Side-chain replacements in a minibinder against Q9ZU90

The target was the protein with UniProt accession Q9ZU90. Its site was a largely hydrophobic helical surface near the N-terminus, bordered by charged residues and by a patch from much later in the chain.

Target sequence: MKTELEEEEEEEWRSVHEVLLIVLPYLHSLFELLSMIRVSRSLRDAIRDETALWTKLVIEPPLSSRLTDDILSEFSSKSAGKLKTLILRQCLMVTNKGLRRVVDANPLITKIIVPGCSGLTPEGIMECVESLSKNNHKLETLHINGVNGFTKQHLSALYTYLSSEGTIDLEVCPKCDEVRMIPSCSRESCNQKQRKCRGCWLCIPRCAECAVCLVGSDTESQEAACGNDDVLCLECWLVLPKCRFCNKPYCTNHSSRRHEIAITDAASRPSFECEACYYRAGTNPYEVDYQI

The starting design was a helical minibinder of 100 residues: TDQERINDYMQEANELQDEGNYELAVLMFFLAIFISREHNDKTMVAQIYNRLATLFSQMGNHELAIWWYRFALDVADELGDQETIQDVRDELERIKSQHE

The predicted pose of the binder on its target:
Amino acid sequence: MKTELEEEEEEEWRSVHEVLLIVLPYLHSLFELLSMIRVSRSLRDAIRDETALWTKLVIEPPLSSRLTDDILSEFSSKSAGKLKTLILRQCLMVTNKGLRRVVDANPLITKIIVPGCSGLTPEGIMECVESLSKNNHKLETLHINGVNGFTKQHLSALYTYLSSEGTIDLEVCPKCDEVRMIPSCSRESCNQKQRKCRGCWLCIPRCAECAVCLVGSDTESQEAACGNDDVLCLECWLVLPKCRFCNKPYCTNHSSRRHEIAITDAASRPSFECEACYYRAGTNPYEVDYQI
Amino acid sequence: TDQERINDYMQEANELQDEGNYELAVLMFFLAIFISREHNDKTMVAQIYNRLATLFSQMGNHELAIWWYRFALDVADELGDQETIQDVRDELERIKSQHE
Repeated sequence: MKTELEEEEEEEWRSVHEVLLIVLPYLHSLFELLSMIRVSRSLRDAIRDETALWTKLVIEPPLSSRLTDDILSEFSSKSAGKLKTLILRQCLMVTNKGLRRVVDANPLITKIIVPGCSGLTPEGIMECVESLSKNNHKLETLHINGVNGFTKQHLSALYTYLSSEGTIDLEVCPKCDEVRMIPSCSRESCNQKQRKCRGCWLCIPRCAECAVCLVGSDTESQEAACGNDDVLCLECWLVLPKCRFCNKPYCTNHSSRRHEIAITDAASRPSFECEACYYRAGTNPYEVDYQI
Repeated sequence: TDQERINDYMQEANELQDEGNYELAVLMFFLAIFISREHNDKTMVAQIYNRLATLFSQMGNHELAIWWYRFALDVADELGDQETIQDVRDELERIKSQHE
């Protein structure tokens, strides 16, 4: 007969475990997993023992800046060879060798998503995809935007290893004939004229926030704070937060470049200063030290 | 409804956090995050990131607290939510002054 204490412990454990099982399918990134591991030994042990959790490995900022090939191998080994989805966002220290180790240990991978991993090369990607195909396996998704140097020959060869419905996030730009990412345009008039605005970022002026094309007589571009002549459509410009001094917004992808302005009073709520305005003033290098 | 579920999870998580039951509190916060993300409720996401940061600060894990505060700040900046921005900045400064 279980005592009242044993029943209470089982009920408490079951409640934590039951909620964890509900949460597990929704865990998005390694940072979320590592945060939970730091809460308690019970959560650490439950997460460690659940190999099904590790069929998807997502590493993105902030951890991506610290990810080496050896650390990548350590985390991927937790899948026990059952990894299916690998997502590495801006993992600059990962090399072709590190990626190859993961792929060789995980023959079931169907999705490789490595945007901004500039330590990878087209040849390294080719070797990984070829390795997967040797097991009579078909890759479904390959996202390699930010890996430099892809040619048409690379792209053609990659498609021979994908499933019939497999996708690559690069294609031949119809305007410049280079292998590029070609954004889709959500503008209603372009749905019926989609091929006319079809082109890479270098060939088609686009809103830095929503990627709608900014060609045509009835479109006006608005200047962004992002630099490099980035522009916005009016709709995105109107809703994005603006620099207090120049009234230019950052797009969402560049929002980390904001310099927060200290509190003054209730009528002057804190806002941000863009990099251009901050450095033009040149007045407080110590505030730069407190910003990332 | 999903909004009622988010509110219930947040209330339960806050009570659990106050009681020092950080295991269940974290899990309830993550349940609220996942529903909020599916509904693109960025205001709620920023609030939950802020609560996770205070939870890790209460546990003495200042490194994780700072990172969760930075996530809250990023979302609040995107929204132009100046009140949340200021609250997060105050907490970040408090942690840095205590940690140093």

All structures and binding effects here were computed, not measured, and may be mistaken.

At the start, binder helix 2 lay along target V16, V19, V23 and M36, and helix 3 met target V39. Helix 4 gathered L64, W67, W68 and F71 around target F31, while helix 5 reached target E260 and I263.

The first design, L52M/D77T, was predicted to weaken binding slightly. Position 52, in helix 3, made no lasting target contact with either side chain. In helix 4, T77 stayed against target R258 and removed a negative charge near target E260, but binder R70 lost target I292. Easing a repulsion would normally help, so the contacts gave no clear explanation. The starting design was kept.

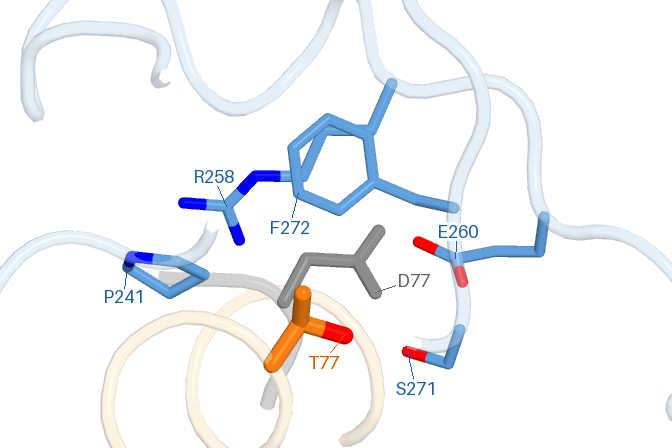
Binder D77T near target R258 and E260, with the old side chain gray, the new one orange and target residues blue. Only one of the repeated predictions is pictured each time, with dashes for its possible hydrogen bonds; the text follows the consensus of the predictions, so the two can differ.

N61E/L64F/D77T was predicted to strengthen binding. In a binder loop, N61 had only grazed target R38, whereas E61 formed a salt bridge with it. In helix 4, F64 kept the leucine's contacts with target F31, S35 and R38 and also reached L34. Charge pairing and a better-filled surface were both plausible contributors, while T77 made only faint contacts. This became the best design so far.

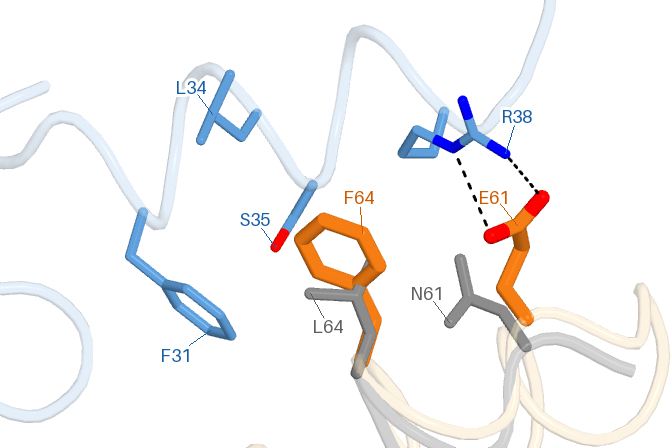
Binder L64F and N61E with target F31, L34, S35 and R38.

With E61N/E63D/F64L, predicted binding weakened. N61 offered target R38 a hydrogen bond in place of a salt bridge, and L64 lost target L34 and S35. In helix 4, E63 had paired with target R66, but the shorter D63 paired with target R38. That new pairing apparently could not cover the losses, and the replacements were dropped.

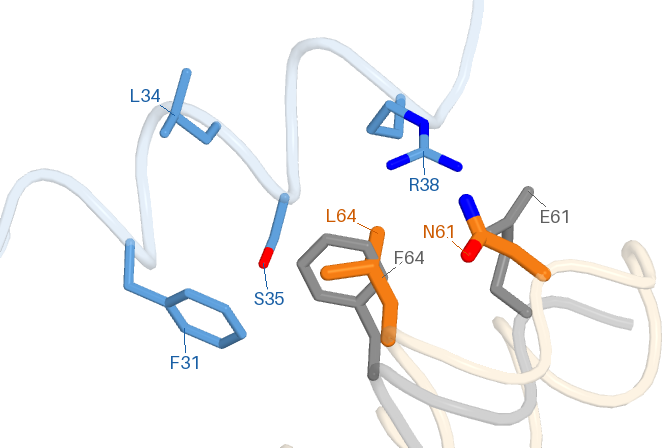
Binder F64L and E61N beside target F31, L34, S35 and R38.

F30M/E61N/F64L was also predicted to weaken binding and was set aside. In helix 2, M30 touched target E32 and M36, as the phenylalanine had. However, the salt bridges from binder E61 to target R38 and from binder E63 to target R66 disappeared, and position 64 lost target L34. Any effect of the methionine could not be separated from these changes.

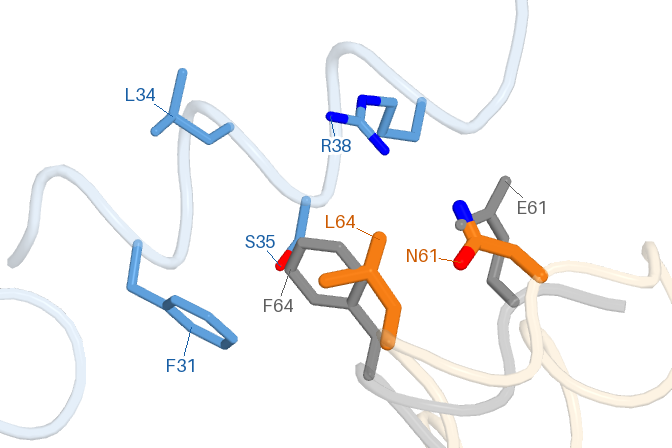
Target F31, L34, S35 and R38 around binder F64L and E61N.

M28A/E61N/F64L likewise weakened binding in the prediction. The small alanine in helix 2 no longer reached target V19, N61 scarcely met target R38, and L64 lost target L34 and S35. This design was discarded too. The recurrence of E61N/F64L in designs that fared poorly suggested that this pair was costly, without showing which member mattered more.

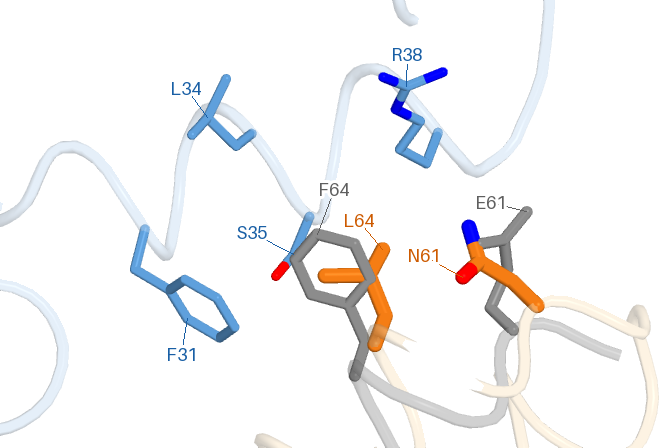
Binder replacements F64L and E61N, shown with target F31, L34, S35 and R38.

I33L/M59L/W67Y/R70Q/K96E was predicted to strengthen binding slightly. In helix 4, Y67 kept the tryptophan's contacts with target F31 and P62 and added a hydrogen bond to target R66. A ring tipped with a hydroxyl can suit such a border between nonpolar and charged surface. In helix 3, L59 met target V39 as methionine had, and binder positions 33, 70 and 96 had no stable target contact before or after. No single replacement could be credited, and all five entered the best design so far.

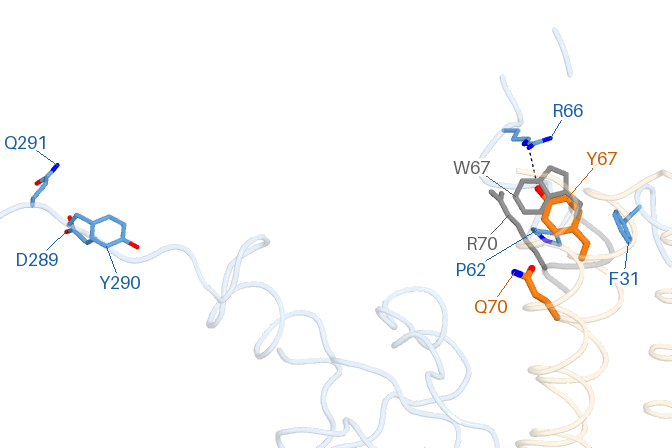
Binder W67Y and R70Q with target residues including F31, P62 and R66.

I35R/Y67W/I85F left predicted binding about the same. W67 rested against target F31, P62, L63 and R66 but lacked the tyrosine's hydrogen bond. Neither isoleucine had engaged the target, whereas R35 in helix 2 brushed target Y26 and F85 in helix 5 met target P270. The added contact brought no net benefit, so nothing was carried forward.

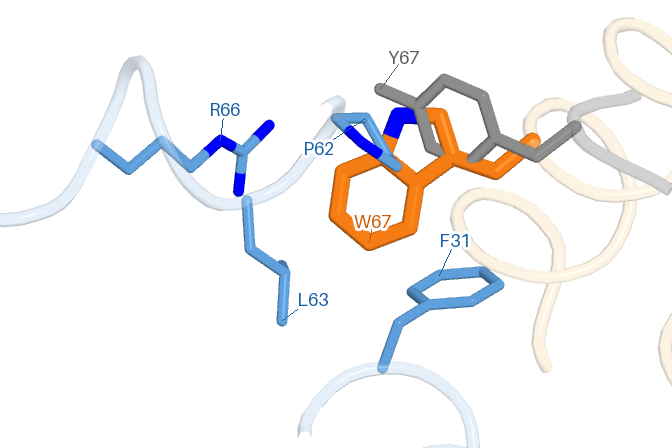
Binder Y67W with target F31, P62, L63 and R66.

Y67W/I85F, without the arginine, was again predicted to leave binding essentially unchanged. W67 made the same trade, and F85 now lay against target E260, I263 and P270. Elsewhere, binder D74 gained a salt bridge to target R258, while binder E23 came near the similarly charged target E12. Gains and losses may have cancelled, and the binder kept Y67 and I85.

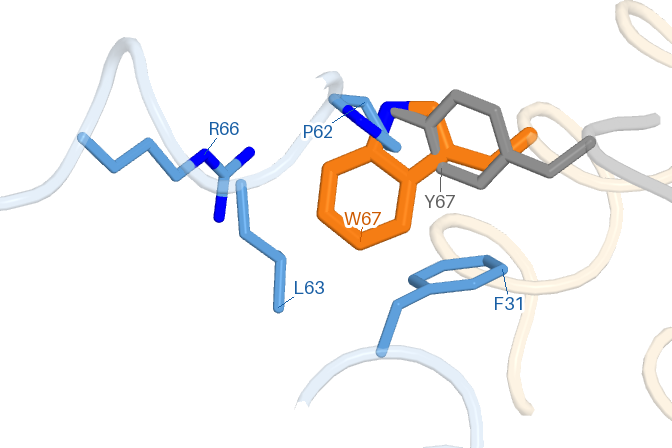
Target F31, P62, L63 and R66 around binder Y67W.

F64L/Y67W was predicted to weaken binding and was not kept. L64 lost target L34 and S35, and W67 lost the hydrogen bond to target R66. This comparison was informative because binder E61 stayed in place. Since Y67W had been tolerated alongside I85F, the loss of the phenylalanine at 64 was the likelier cause, although F64L was not tested alone.

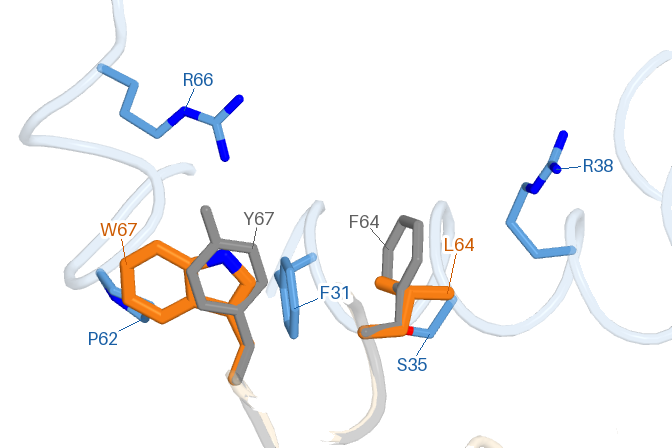
Binder F64L and Y67W with target F31, S35, R38, P62 and R66, the old binder overlaid on the new pose.

For W68K/R89H, the prediction was a slight weakening of binding. In helix 4, K68 kept a hydrogen bond to target S35 but gave up the tryptophan's packing against target F31 and S35. It paired with target E32, which lost its salt bridge to binder R37, so the lysine may merely have displaced an existing partner. In helix 5, H89 lost the arginine's salt bridge to target E260. Neither replacement was retained.

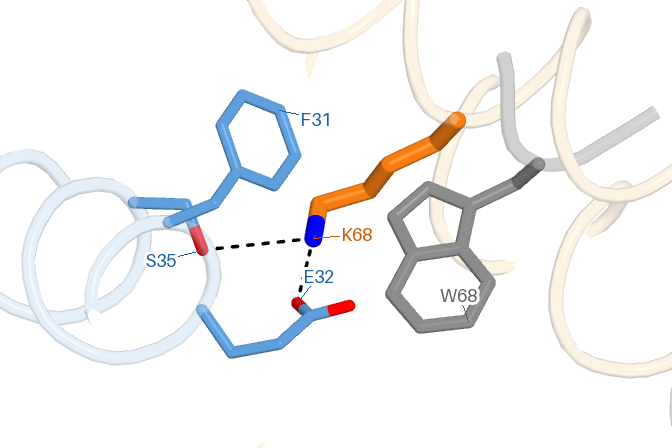
Binder W68K with target F31, E32 and S35.

R5E/L16Q/F71L/Q86L slightly strengthened predicted binding. Positions 5 and 16, in helix 1, remained out of steady contact with the target. In helix 4, L71 touched target F31 and P62 as phenylalanine had, suggesting that a ring was unnecessary there. In helix 5, L86 made a hydrophobic contact with target I263, where Q86 had lacked a stable partner. The four were adopted together into the best design so far.

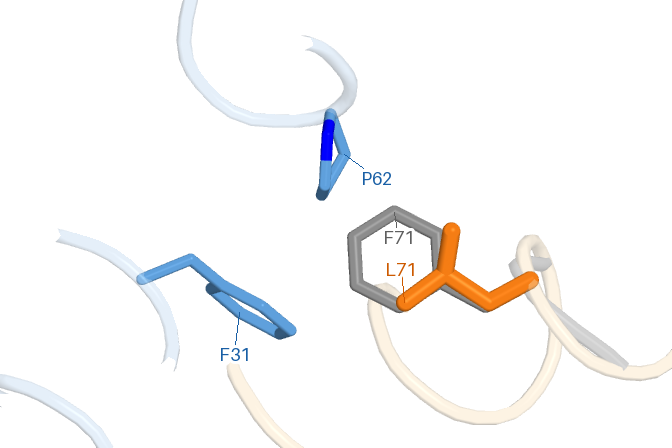
Binder F71L with target F31 and P62, the old binder overlaid on the new pose.

I35R alone was predicted to make little difference to binding. Neither side chain at this helix 2 position held a target contact, which probably explained why so large a change in chemistry was tolerated. Nearby, binder L31 picked up target V19 and I22 without evident benefit. The isoleucine stayed.

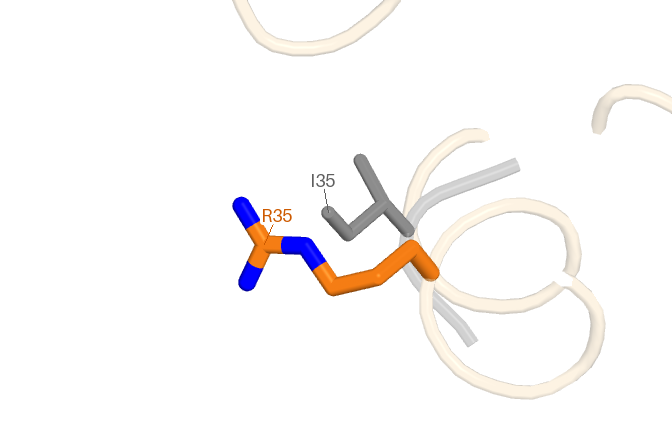
Binder I35R, with no target residue near enough to be drawn.

M28R/Y67E/W68M was predicted to weaken binding. E67 still touched target F31 and P62 but lost L63 and the hydrogen bond to R66. M68 kept target F31 but lost both packing and hydrogen bonding with S35. Position 28 only skimmed target V19 before and after. Removing two neighbouring aromatic side chains from helix 4 seemed the likeliest cause, and the design was discarded.

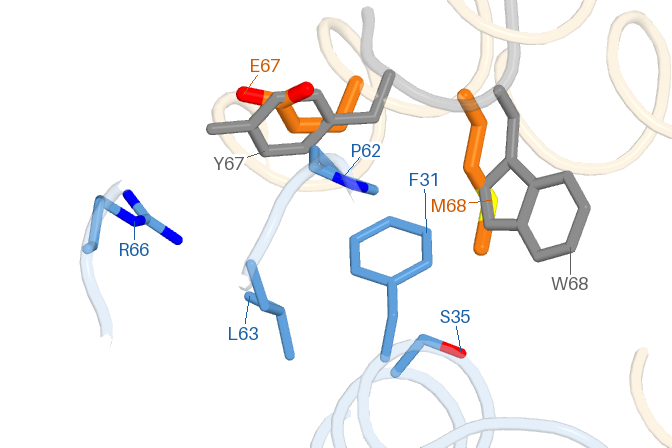
Binder Y67E and W68M with target F31, S35, P62, L63 and R66.

G80W left computed binding much as it was. The glycine, in a binder loop, had hardly reached the target. Tryptophan spread across target P241, R258, E260, P270, S271 and F272 and hydrogen-bonded to the backbone of P270, while binder R89 lost its packing against target E260. The contacts did not explain why so much new surface achieved so little. The glycine was kept.

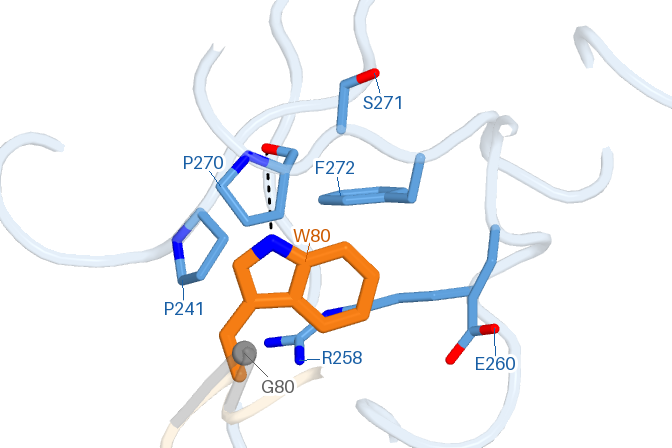
Binder G80W with target P241, R258, E260, P270, S271 and F272.

L86Q was predicted to leave binding about the same. Restoring glutamine in helix 5 removed the contact with target I263, so that contact appeared dispensable, and Q86L alone was unlikely to account for the slight gain of the design that introduced it. The leucine remained.

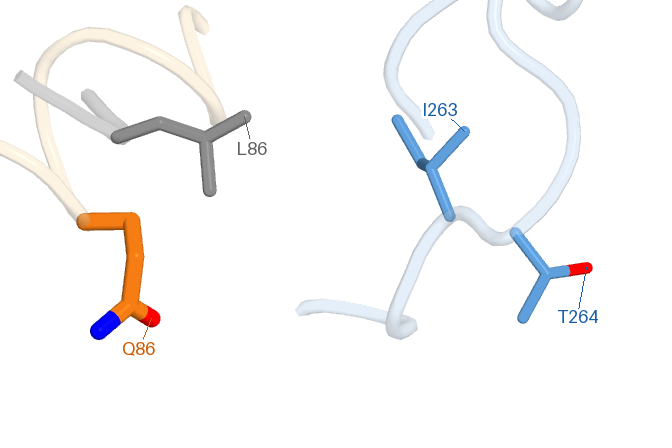
Binder L86Q with target I263 and T264.

The best design overall carried R5E/L16Q/I33L/M59L/N61E/L64F/W67Y/R70Q/F71L/D77T/Q86L/K96E, which together were predicted to strengthen binding greatly over the start.

Its sequence was: TDQEEINDYMQEANEQQDEGNYELAVLMFFLALFISREHNDKTMVAQIYNRLATLFSQLGEHEFAIYWYQLALDVATELGDQETILDVRDELERIESQHE

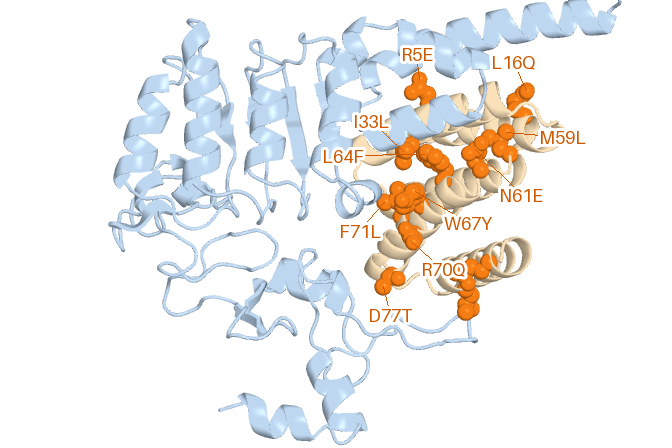
The whole final complex, with the target pale blue, the binder pale orange and side chains that differ from the start as orange spheres.

Overall, the predictions favored a binder that surrounded target F31 with large hydrophobic side chains from helix 4: phenylalanine at 64, tyrosine or tryptophan at 67 and tryptophan at 68, with leucine sufficient at 71. At the rim, they favored glutamates at binder 61 and 63, facing target R38 and R66. The best design also retained the nonpolar face of helix 2, including L27, F30, L31 and F34, and arginines at 37 and 89 opposite target E32 and E260, although none of these was tested singly.

The predictions argued against shrinking binder 64 to leucine, with or without losing the charge at 61, and against exchanging the rings at 67 and 68 for charged or flexible side chains, each lesson coming from grouped replacements. Extra bulk at binder 80 or 85, facing the patch around target P270, added contact without a predicted gain in binding.